Engineer: How does this starting design sit on its target, a DUF192 domain-containing protein from Schleiferia thermophila?

Target: MRNVILAAVGLMVVATACTTSDEQSNEVNTQRVYEPKFRHDGYLWILDGSAKDTIALLEIEVAVSDEEIQYGMMYRRSMAENRGMLFVMKNERPQSFWMKNTYIPLDIVYINSQKRIVSIQKEAEPLSERSLPSYEPALYVLEVNAGYCDRHGVKVGDLVLFEYNR

Starting 65-residue minibinder: SDEERAELEEQYARYKEKKEKLEAELEEYRNSEDADSEEVQEQIFILELMIEILEMMMARLEAQM

Predicted structure:
């Protein structure tokens, strides 16, 4: 359905109709049209479970609306190691995410209302439409590059602290 | 533009106010009778990290002004 963003395909065809550049082949490249850019909305600390040491600091983009949450990281081609997307869900409940239209391999980190990590879906496979559940109630979801949690020692029970402008 | 600058200054002021509230709370913990307890030390650490985030956000706003 969202991959039916045929509007995107239709917009690609329209490029031949509207461009004054007679180099239509160059202007039909749609990667820029379909590749959202990172928006730096805030910062997030990850602390170990004892809250005595920092593990990492991330720059975050924050998804709060239904549309933003649905779209997520779709169509993006890369993300810097120190960046992530934080999803702020409406209700704390078991959540389920997927990798539909998502090219970046991700770790999906589920966080409860106490800002504790409750589960991690590691190495989520690009483009998979398989459900990736939180298994526990979660209010926030953090998406980072695949393998991030192993490289940085991020574990269930770790604490997150964040602030953002949205 | 003047409108854009005014919006940035208003957001900066909001972060500064939030930071000042956290700094006051931090001072209360540091001066408490149980300041040496692990629980209070954990709160102090958390407040310090949140203040750092607010300082980074304020610095980003300043850079846009």
């Amino acid at each position: 359905m969202r991959n039916v963003i045929l509007a995107a395909v239709g917009l690609m065809v329209v490029a031949t109709a509207c461009t004054t550049s007679d180099e239509q082949s160059n202007e039909v490249n749609t990667q820029r049209v379909y590749e959202p850019k990172f928006r730096h909305d805030g910062y997030l600390w990850i602390l170990d479970g004892s809250a005595k040491d920092t593990i990492a600091l991330l720059e975050i983009e924050v998804a709060v609306s239904d549309e933003e949450i649905q779209y997520g990281m779709m169509y993006r081609r890369s993300m810097a190691e120190n960046r992530g997307m934080l999803f702020v869900m409406k209700n704390e409940r078991p959540q389920s995410f997927w990798m539909k239209n998502t090219y970046i391999p991700l770790d999906i980190v589920y966080i409860n209302s106490q800002k504790r990590i409750v589960s991690i879906q590691k190495e989520a496979e690009p483009l998979s439409e398989r459900s990736l559940p939180s298994y526990e109630p979660a209010l926030y979801v953090l998406e980072v590059n695949a393998g991030y949690c192993d490289r940085h020692g991020v574990k269930v029970g770790d604490l997150v602290l964040f602030e953002y402008n949205r | 533009s003047d409108e854009e600058r005014a919006e940035l200054e208003e957001q900066y002021a909001r972060y500064k106010e939030k930071k000042e509230k956290l700094e006051a709370e931090l001072e209360e913990y540091r001066n408490s009778e149980d300041a040496d307890s692990e629980e209070v030390q954990e709160q102090i650490f958390i407040l310090e990290l949140m203040i750092e985030i607010l300082e980074m956000m304020m610095a980003r706003l300043e850079a846009q002004m």

Analyst: The structures and outcomes here are all computed rather than measured, so real binding may differ. The binder lays its second helix across the target's strands. Binder Phe45, Ile46, Leu49 and Met50 cover a hydrophobic patch that includes target Trp45, Leu47, Leu159 and Leu161. Farther along, binder Ile53, Met56 and Met57 gather around target Tyr43, and binder Arg60 hydrogen-bonds to target His40. Salt bridges join binder Glu38 to target Lys52 and, from the first helix, binder Lys18 to target Glu163.

Engineer: Does substituting the binder's Phe45 to Tyr and Arg60 to Ala tend to improve or spoil binding?

Analyst: It is predicted to spoil it badly. Tyr45 keeps target Leu47, Ala51 and Lys52 but loses Asp53, while Ala60 gives up the hydrogen bond and packing at target His40, along with Tyr43. Either substitution could be responsible.

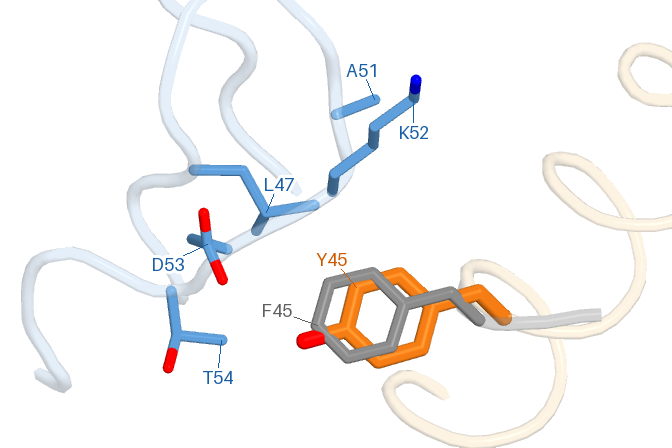
Phe45 to Tyr beside target Leu47, Ala51 and Lys52, with the old side chain gray, the new one orange and target residues blue. These views use one predicted model apiece and draw its polar contacts as dashes; the text follows the consensus of the predictions, so the two can differ.

Engineer: Should a variant with Leu49 to Asn, Met56 to Phe and Arg60 to His bind worse than the current lead, the starting design?

Analyst: Yes, far worse in the prediction. Asn49 hydrogen-bonds to target Thr54 but loses Trp45 and Leu161. Phe56 adds contact with target Trp45, and His60 touches His40 without a hydrogen bond. A polar amide in the hydrophobic patch is a plausible cost, though it isn't tested alone.

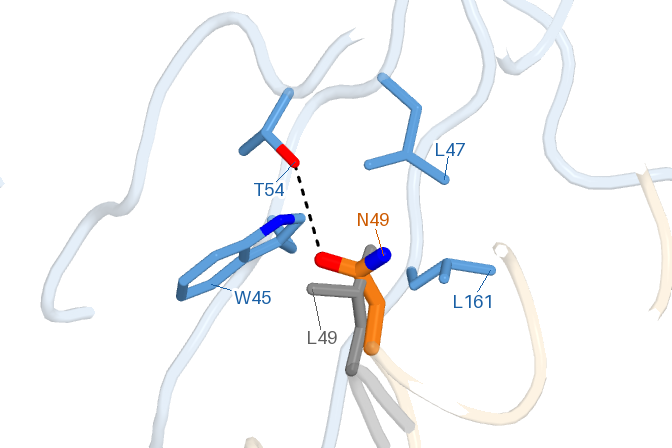
Leu49 to Asn among target Trp45, Leu47, Thr54 and Leu161.

Engineer: Would I regret ordering Arg60 to Lys?

Analyst: Not really; predicted binding is about unchanged. Lysine keeps the positive charge and still rests against target His40, without the hydrogen bond or the Tyr43 contact. Those appear dispensable here. The starting design remains the current lead.

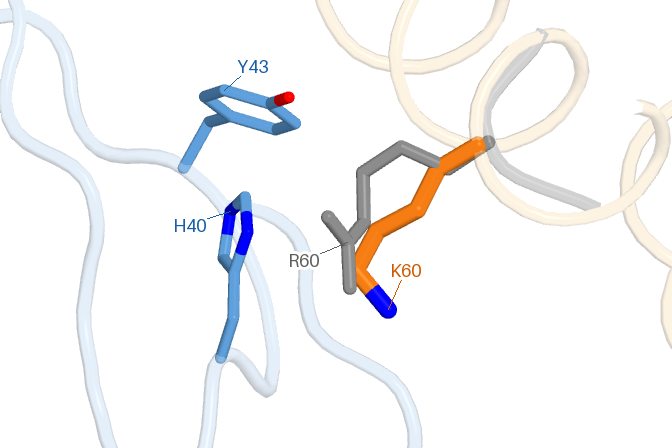
Arg60 to Lys beside target His40 and Tyr43.

Engineer: What's the binding verdict on Glu52 to Asn with Met57 to Phe?

Analyst: Unfavorable: much weaker predicted binding, with no reliable placement of the binder. Glu52 only grazes target Trp45, whereas Met57 lies against target Tyr43, Glu163 and Tyr164. A rigid ring may fit there less well than flexible methionine, but the two effects can't be separated.

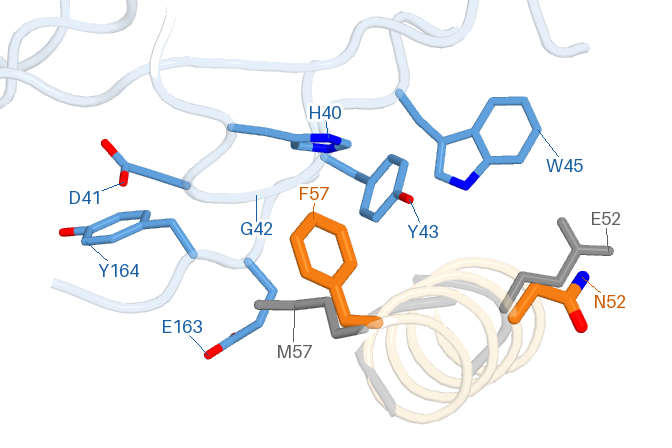
Met57 to Phe and Glu52 to Asn, overlaid on the earlier pose near target Tyr43, Trp45 and Tyr164.

Engineer: Estimate whether Glu42 to Gln, Ile53 to Asn and Leu54 to Phe together improve, impair or maintain binding.

Analyst: They likely impair it severely, and the model finds no convincing pose. Glu42 and Leu54 hardly reach the target, while Ile53 nestles among target Tyr43, Trp45, Phe162 and Glu163. Making that central side chain polar is my main suspect.

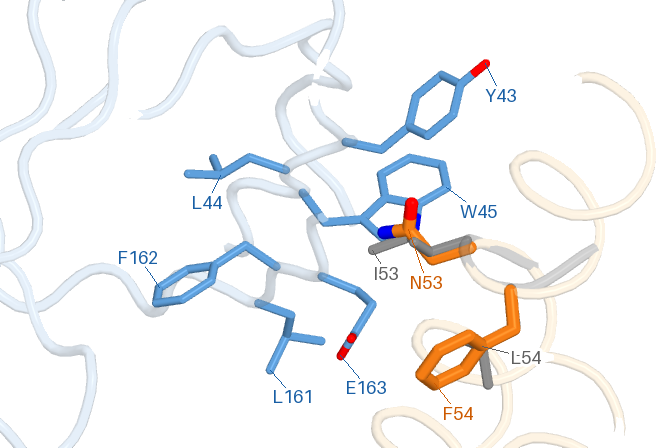
Ile53 to Asn and Leu54 to Phe, overlaid on the earlier pose near target Tyr43, Trp45 and Glu163.

Engineer: How does Met57 to Arg affect the thermodynamic favorability of binding?

Analyst: It is predicted to fall sharply, leaving the pose uncertain. Nearby target Glu163 might seem to invite a positive charge, but methionine also packs against target Tyr43 and Tyr164. I infer that this spot prefers an uncharged side chain.

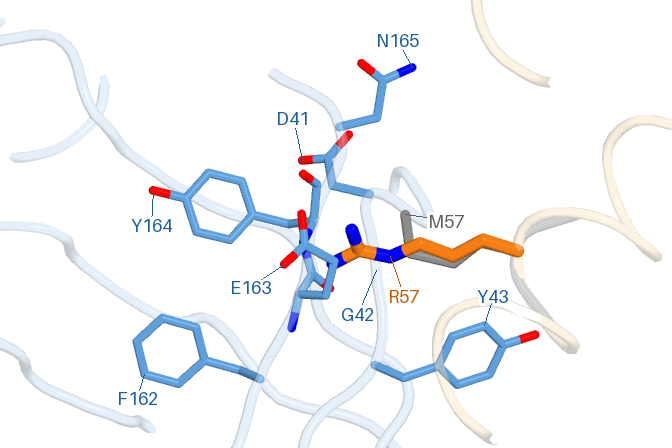
Met57 to Arg, overlaid on the earlier pose near target Tyr43, Glu163 and Tyr164.

Engineer: Does Tyr15 to Phe tend to help or harm binding?

Analyst: It is predicted to help. On the first helix, Tyr15 only brushes target Glu163, Tyr164 and Asn165, while Phe15 settles against Glu163 and Asn165. Removing the hydroxyl may let the ring sit closer. This variant becomes the current lead.

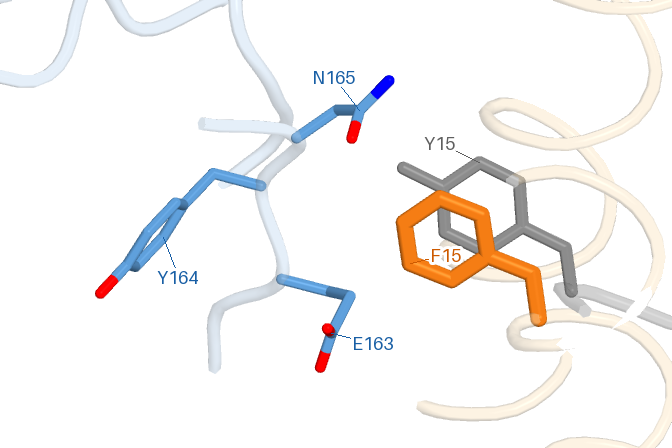
Tyr15 to Phe beside target Glu163, Tyr164 and Asn165.

Engineer: Should Ile46 to Leu bind worse than the current lead?

Analyst: Yes, much worse by prediction. Leu46 keeps target Leu159 but loses Leu161, and the binder shifts. Its Gln11 and Phe15 leave target Asn165, while its Arg14 forms a salt bridge with target Glu163. Isoleucine's branching near the backbone may help hold the original pose.

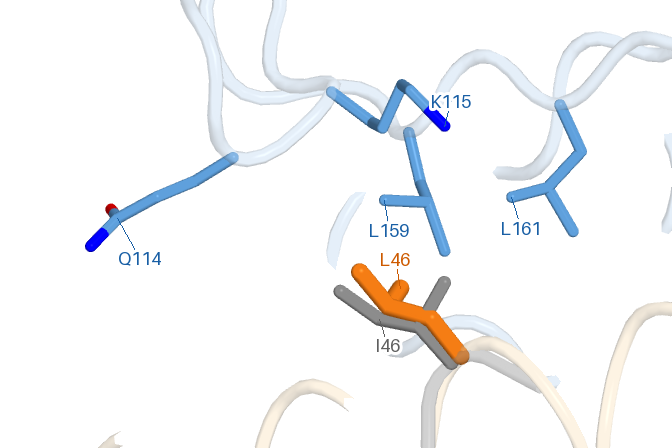
Ile46 to Leu near target Leu159 and Leu161, with the old binder overlaid on the new pose.

Engineer: Is Glu38 to Ser something I'd regret ordering?

Analyst: Probably; predicted binding gets far worse. Serine is short and neutral, so the salt bridge to target Lys52 disappears. Hydrogen bonds from binder Gln11 to target Asn165 and from binder Leu49 to target Trp45 go too, suggesting that the charge pair steadies the wider interface.

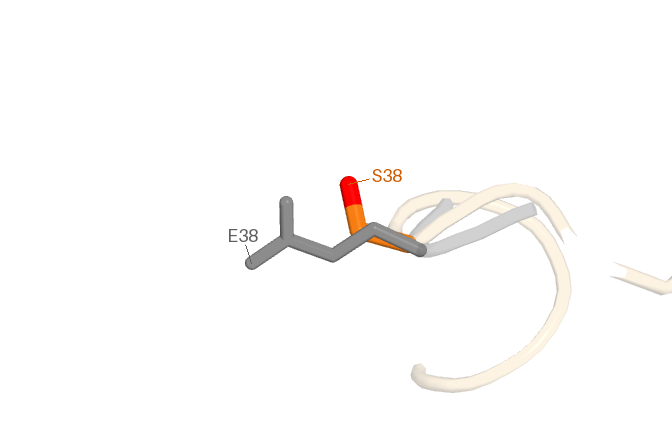
Glu38 to Ser, with the old binder overlaid on the new pose and no target residue close enough to draw.

Engineer: What's the verdict on Leu54 to Met with Arg60 to Tyr?

Analyst: Unfavorable: weaker predicted binding, in a different pose. Binder position 54 moves from target Glu163 to Trp45, and position 60 leaves target His40 and Tyr43 for Val13, near the target's N-terminus. The contacts don't reveal which substitution drives the move.

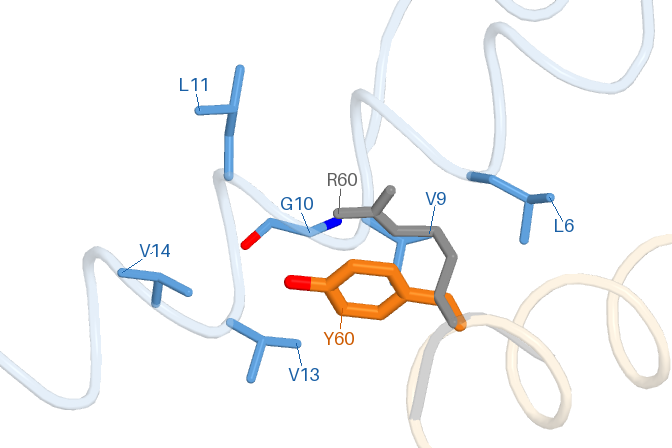
Arg60 to Tyr near target Val9, Gly10 and Val13, with the old binder overlaid on the new pose.

Engineer: Estimate whether Ile53 to Trp improves, impairs or maintains binding.

Analyst: It likely impairs it greatly, and no dependable pose emerges. Tryptophan offers plenty of hydrophobic surface, but its double ring is probably too large for the space isoleucine fills among target Tyr43, Trp45 and Phe162.

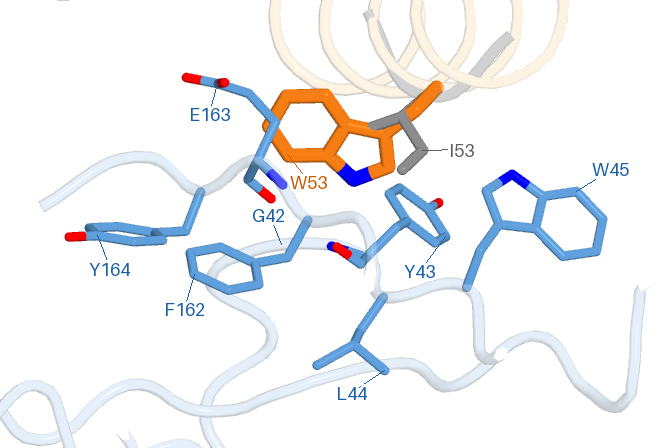
Ile53 to Trp, overlaid on the earlier pose near target Tyr43, Trp45 and Phe162.

Engineer: How is the favorability of binding affected by Phe15 to Tyr, Ile53 to Tyr and Arg60 to His?

Analyst: It drops steeply in the model, which can't settle on a pose. The variant undoes the Phe15 gain, shortens the side chain facing target His40, and puts another large ring at binder position 53. Crowding there would echo the tryptophan result, though all three may contribute.

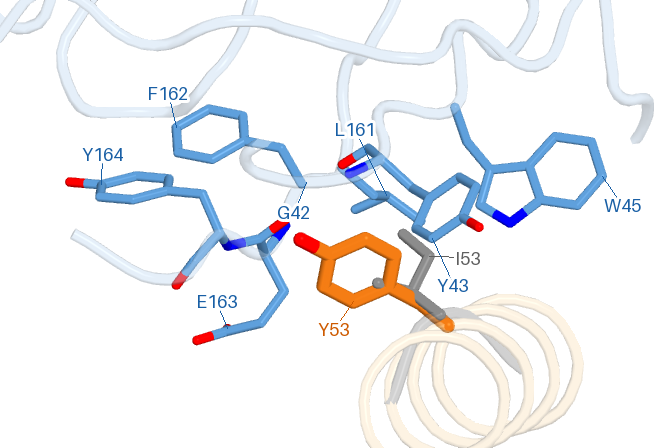
Ile53 to Tyr, overlaid on the earlier pose near target Tyr43, Trp45 and Phe162.

Engineer: Do Ile46 to Leu, Ile53 to Leu and Arg60 to Ser together improve or spoil binding?

Analyst: They seem to do neither in the prediction, although the pose is different. Leu46 touches target Leu159, Leu53 meets target Trp45 and Leu161, and Ser60 has no lasting partner. Leu46 alone is very costly, so its effect apparently depends on context; the contacts don't explain the recovery. The Phe15 design remains the current lead.

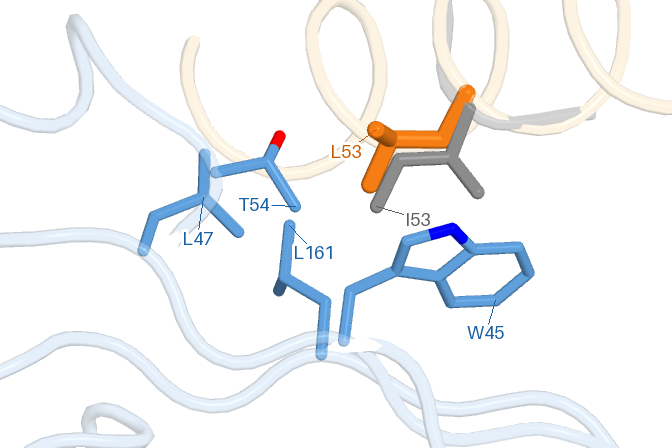
Ile53 to Leu near target Trp45 and Leu161, with the old binder overlaid on the new pose.

Engineer: Should Leu49 to Phe bind worse than the current lead?

Analyst: Yes, it is expected to bind far worse, with no trustworthy pose. Leucine fits among target Trp45, Leu47, Thr54 and Leu161. Phenylalanine is also hydrophobic, so the trouble is probably its larger, flat shape.

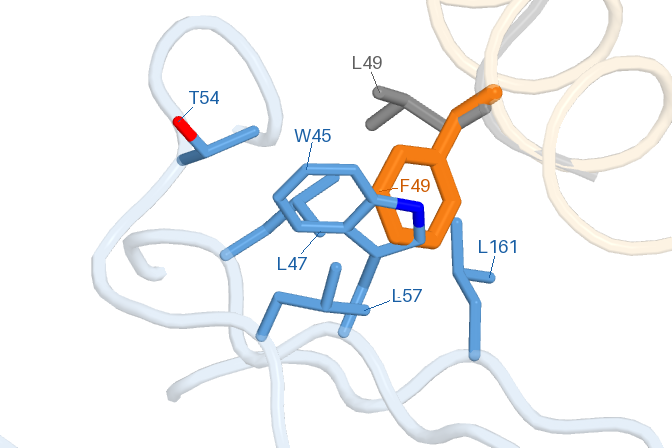
Leu49 to Phe, overlaid on the earlier pose among target Trp45, Leu47, Thr54 and Leu161.

Engineer: Would I regret ordering Phe15 to Tyr, Glu38 to Asp and Ile46 to Trp together?

Analyst: Probably; predicted binding is much weaker and the placement unresolved. Besides the restored hydroxyl at binder position 15, aspartate has less reach toward target Lys52, and tryptophan may crowd target Leu159 and Leu161. The blame can't be apportioned.

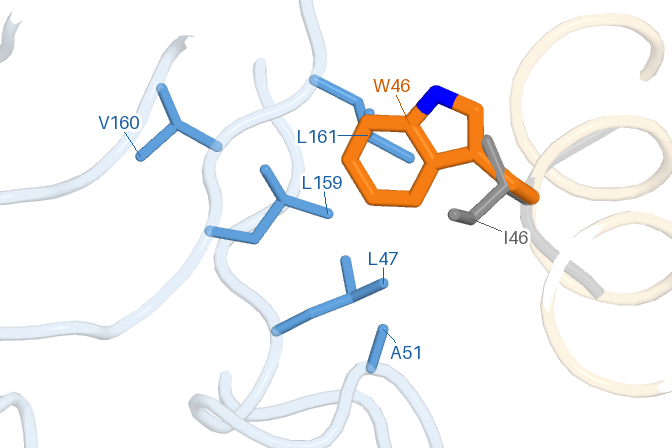
Ile46 to Trp, overlaid on the earlier pose near target Leu159 and Leu161.

Engineer: What's the binding verdict on Phe45 to Tyr with Leu49 to Tyr?

Analyst: Unfavorable: far weaker predicted binding, without a clear pose. Both original side chains lie against target Leu47 and Thr54. The variant adds two hydroxyls there, plus a ring at binder position 49, where phenylalanine already fares badly. That ring might be enough to explain it.

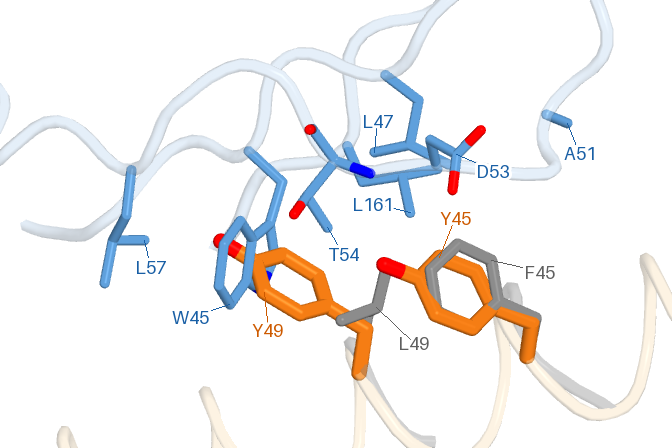
Leu49 to Tyr and Phe45 to Tyr, overlaid on the earlier pose near target Trp45, Leu47 and Thr54.

Engineer: Estimate the effect on binding of Lys18 to Leu, Ile46 to Ala and Leu49 to His.

Analyst: They likely impair it heavily, and the model can't place the binder with confidence. Leu18 cannot form the salt bridge to target Glu163, Ala46 offers little to target Leu159 and Leu161, and His49 brings a polar ring into the hydrophobic patch. Any of these could matter.

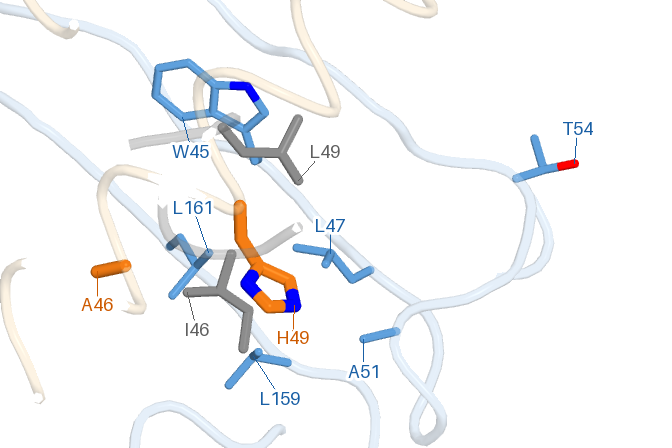
Leu49 to His and Ile46 to Ala near target Trp45, Leu47, Leu159 and Leu161.

Engineer: How does the favorability of binding respond to Arg14 to Lys, Leu22 to Tyr and Leu49 to Ile?

Analyst: It is predicted to rise. Binder positions 14 and 22 make no sustained target contact before or after. Ile49 keeps target Trp45, Leu47, Thr54 and Leu161, though the backbone hydrogen bond to Trp45 is lost. Binder Ile46 gains target Ala51, and binder Ile53 trades target Tyr43 for Leu161. Better packing around Ile49 is plausible, but indirect help from the other two is possible. All three carry forward into the current lead.

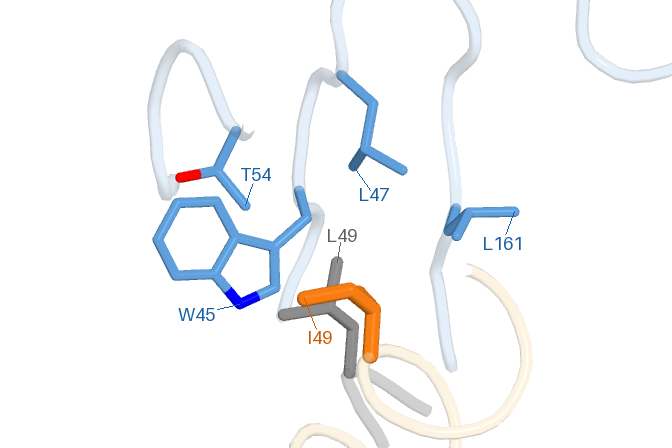
Leu49 to Ile among target Trp45, Leu47, Thr54 and Leu161.

Engineer: Does Glu42 to Ala with Arg60 to Lys tend to improve or spoil binding?

Analyst: It is predicted to improve it. Ala42, like the glutamate, only skims target Ser50 and Ala51. Lys60 loses target Tyr43 but stays against His40 and hydrogen-bonds to its backbone. Lys60 alone makes little difference in the starting design, so the gain may come from helix-favoring alanine, the new background or the combination. Both substitutions are kept.

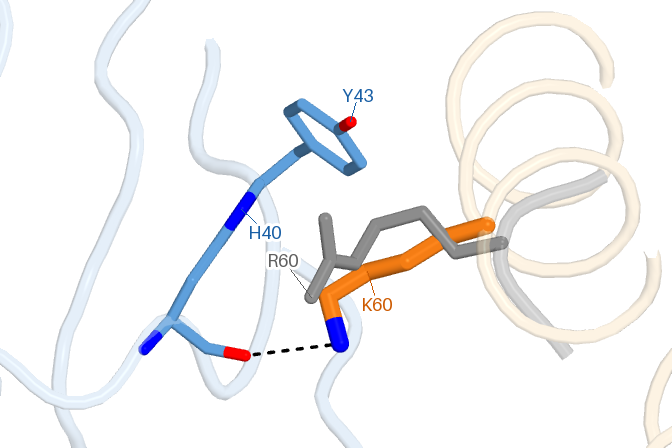
Arg60 to Lys alongside target His40 and Tyr43.

Engineer: Which design is best overall?

Analyst: That last variant, with a confidently modelled interface and far better predicted binding than the start. It carries Arg14 to Lys, Tyr15 to Phe, Leu22 to Tyr, Glu42 to Ala, Leu49 to Ile and Arg60 to Lys.

Final sequence: SDEERAELEEQYAKFKEKKEKYEAELEEYRNSEDADSEEVQAQIFILEIMIEILEMMMAKLEAQM

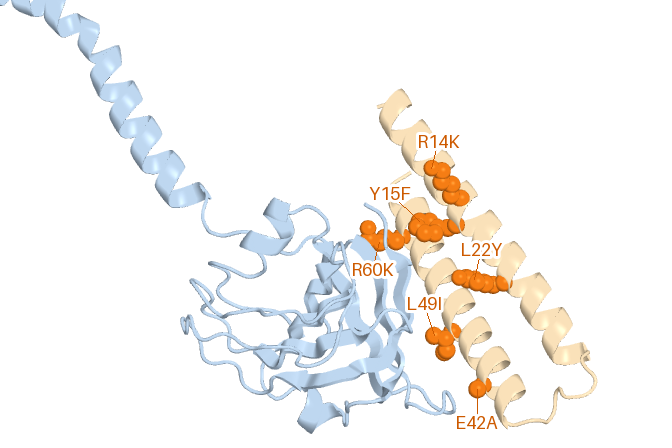
The whole final complex, with the target pale blue, the binder pale orange and side chains that differ from the start as orange spheres.

Engineer: So what does this target want from a binder?

Analyst: The predictions favor a hydrophobic helix face closely fitted to the target's strands. Binder positions 46, 49 and 53 carry its center with medium, branched side chains, all isoleucine in the best design, covering target Trp45, Leu47, Leu159 and Leu161. Binder Phe45 and Met50 flank them, and flexible Met56 and Met57 meet target Tyr43.

At the edges, the predictions favor Phe15 against target Asn165 and Glu38 paired with target Lys52. The best design also retains Lys18 opposite target Glu163, and its position 60 reaches target His40 with lysine, though arginine can serve too.

They argue against aromatic or polar residues at binder positions 49 and 53, arginine at 57 and a short, neutral residue at 38. Even exchanging isoleucine for leucine at 46 can shift the modelled pose, so shape appears to matter alongside hydrophobicity.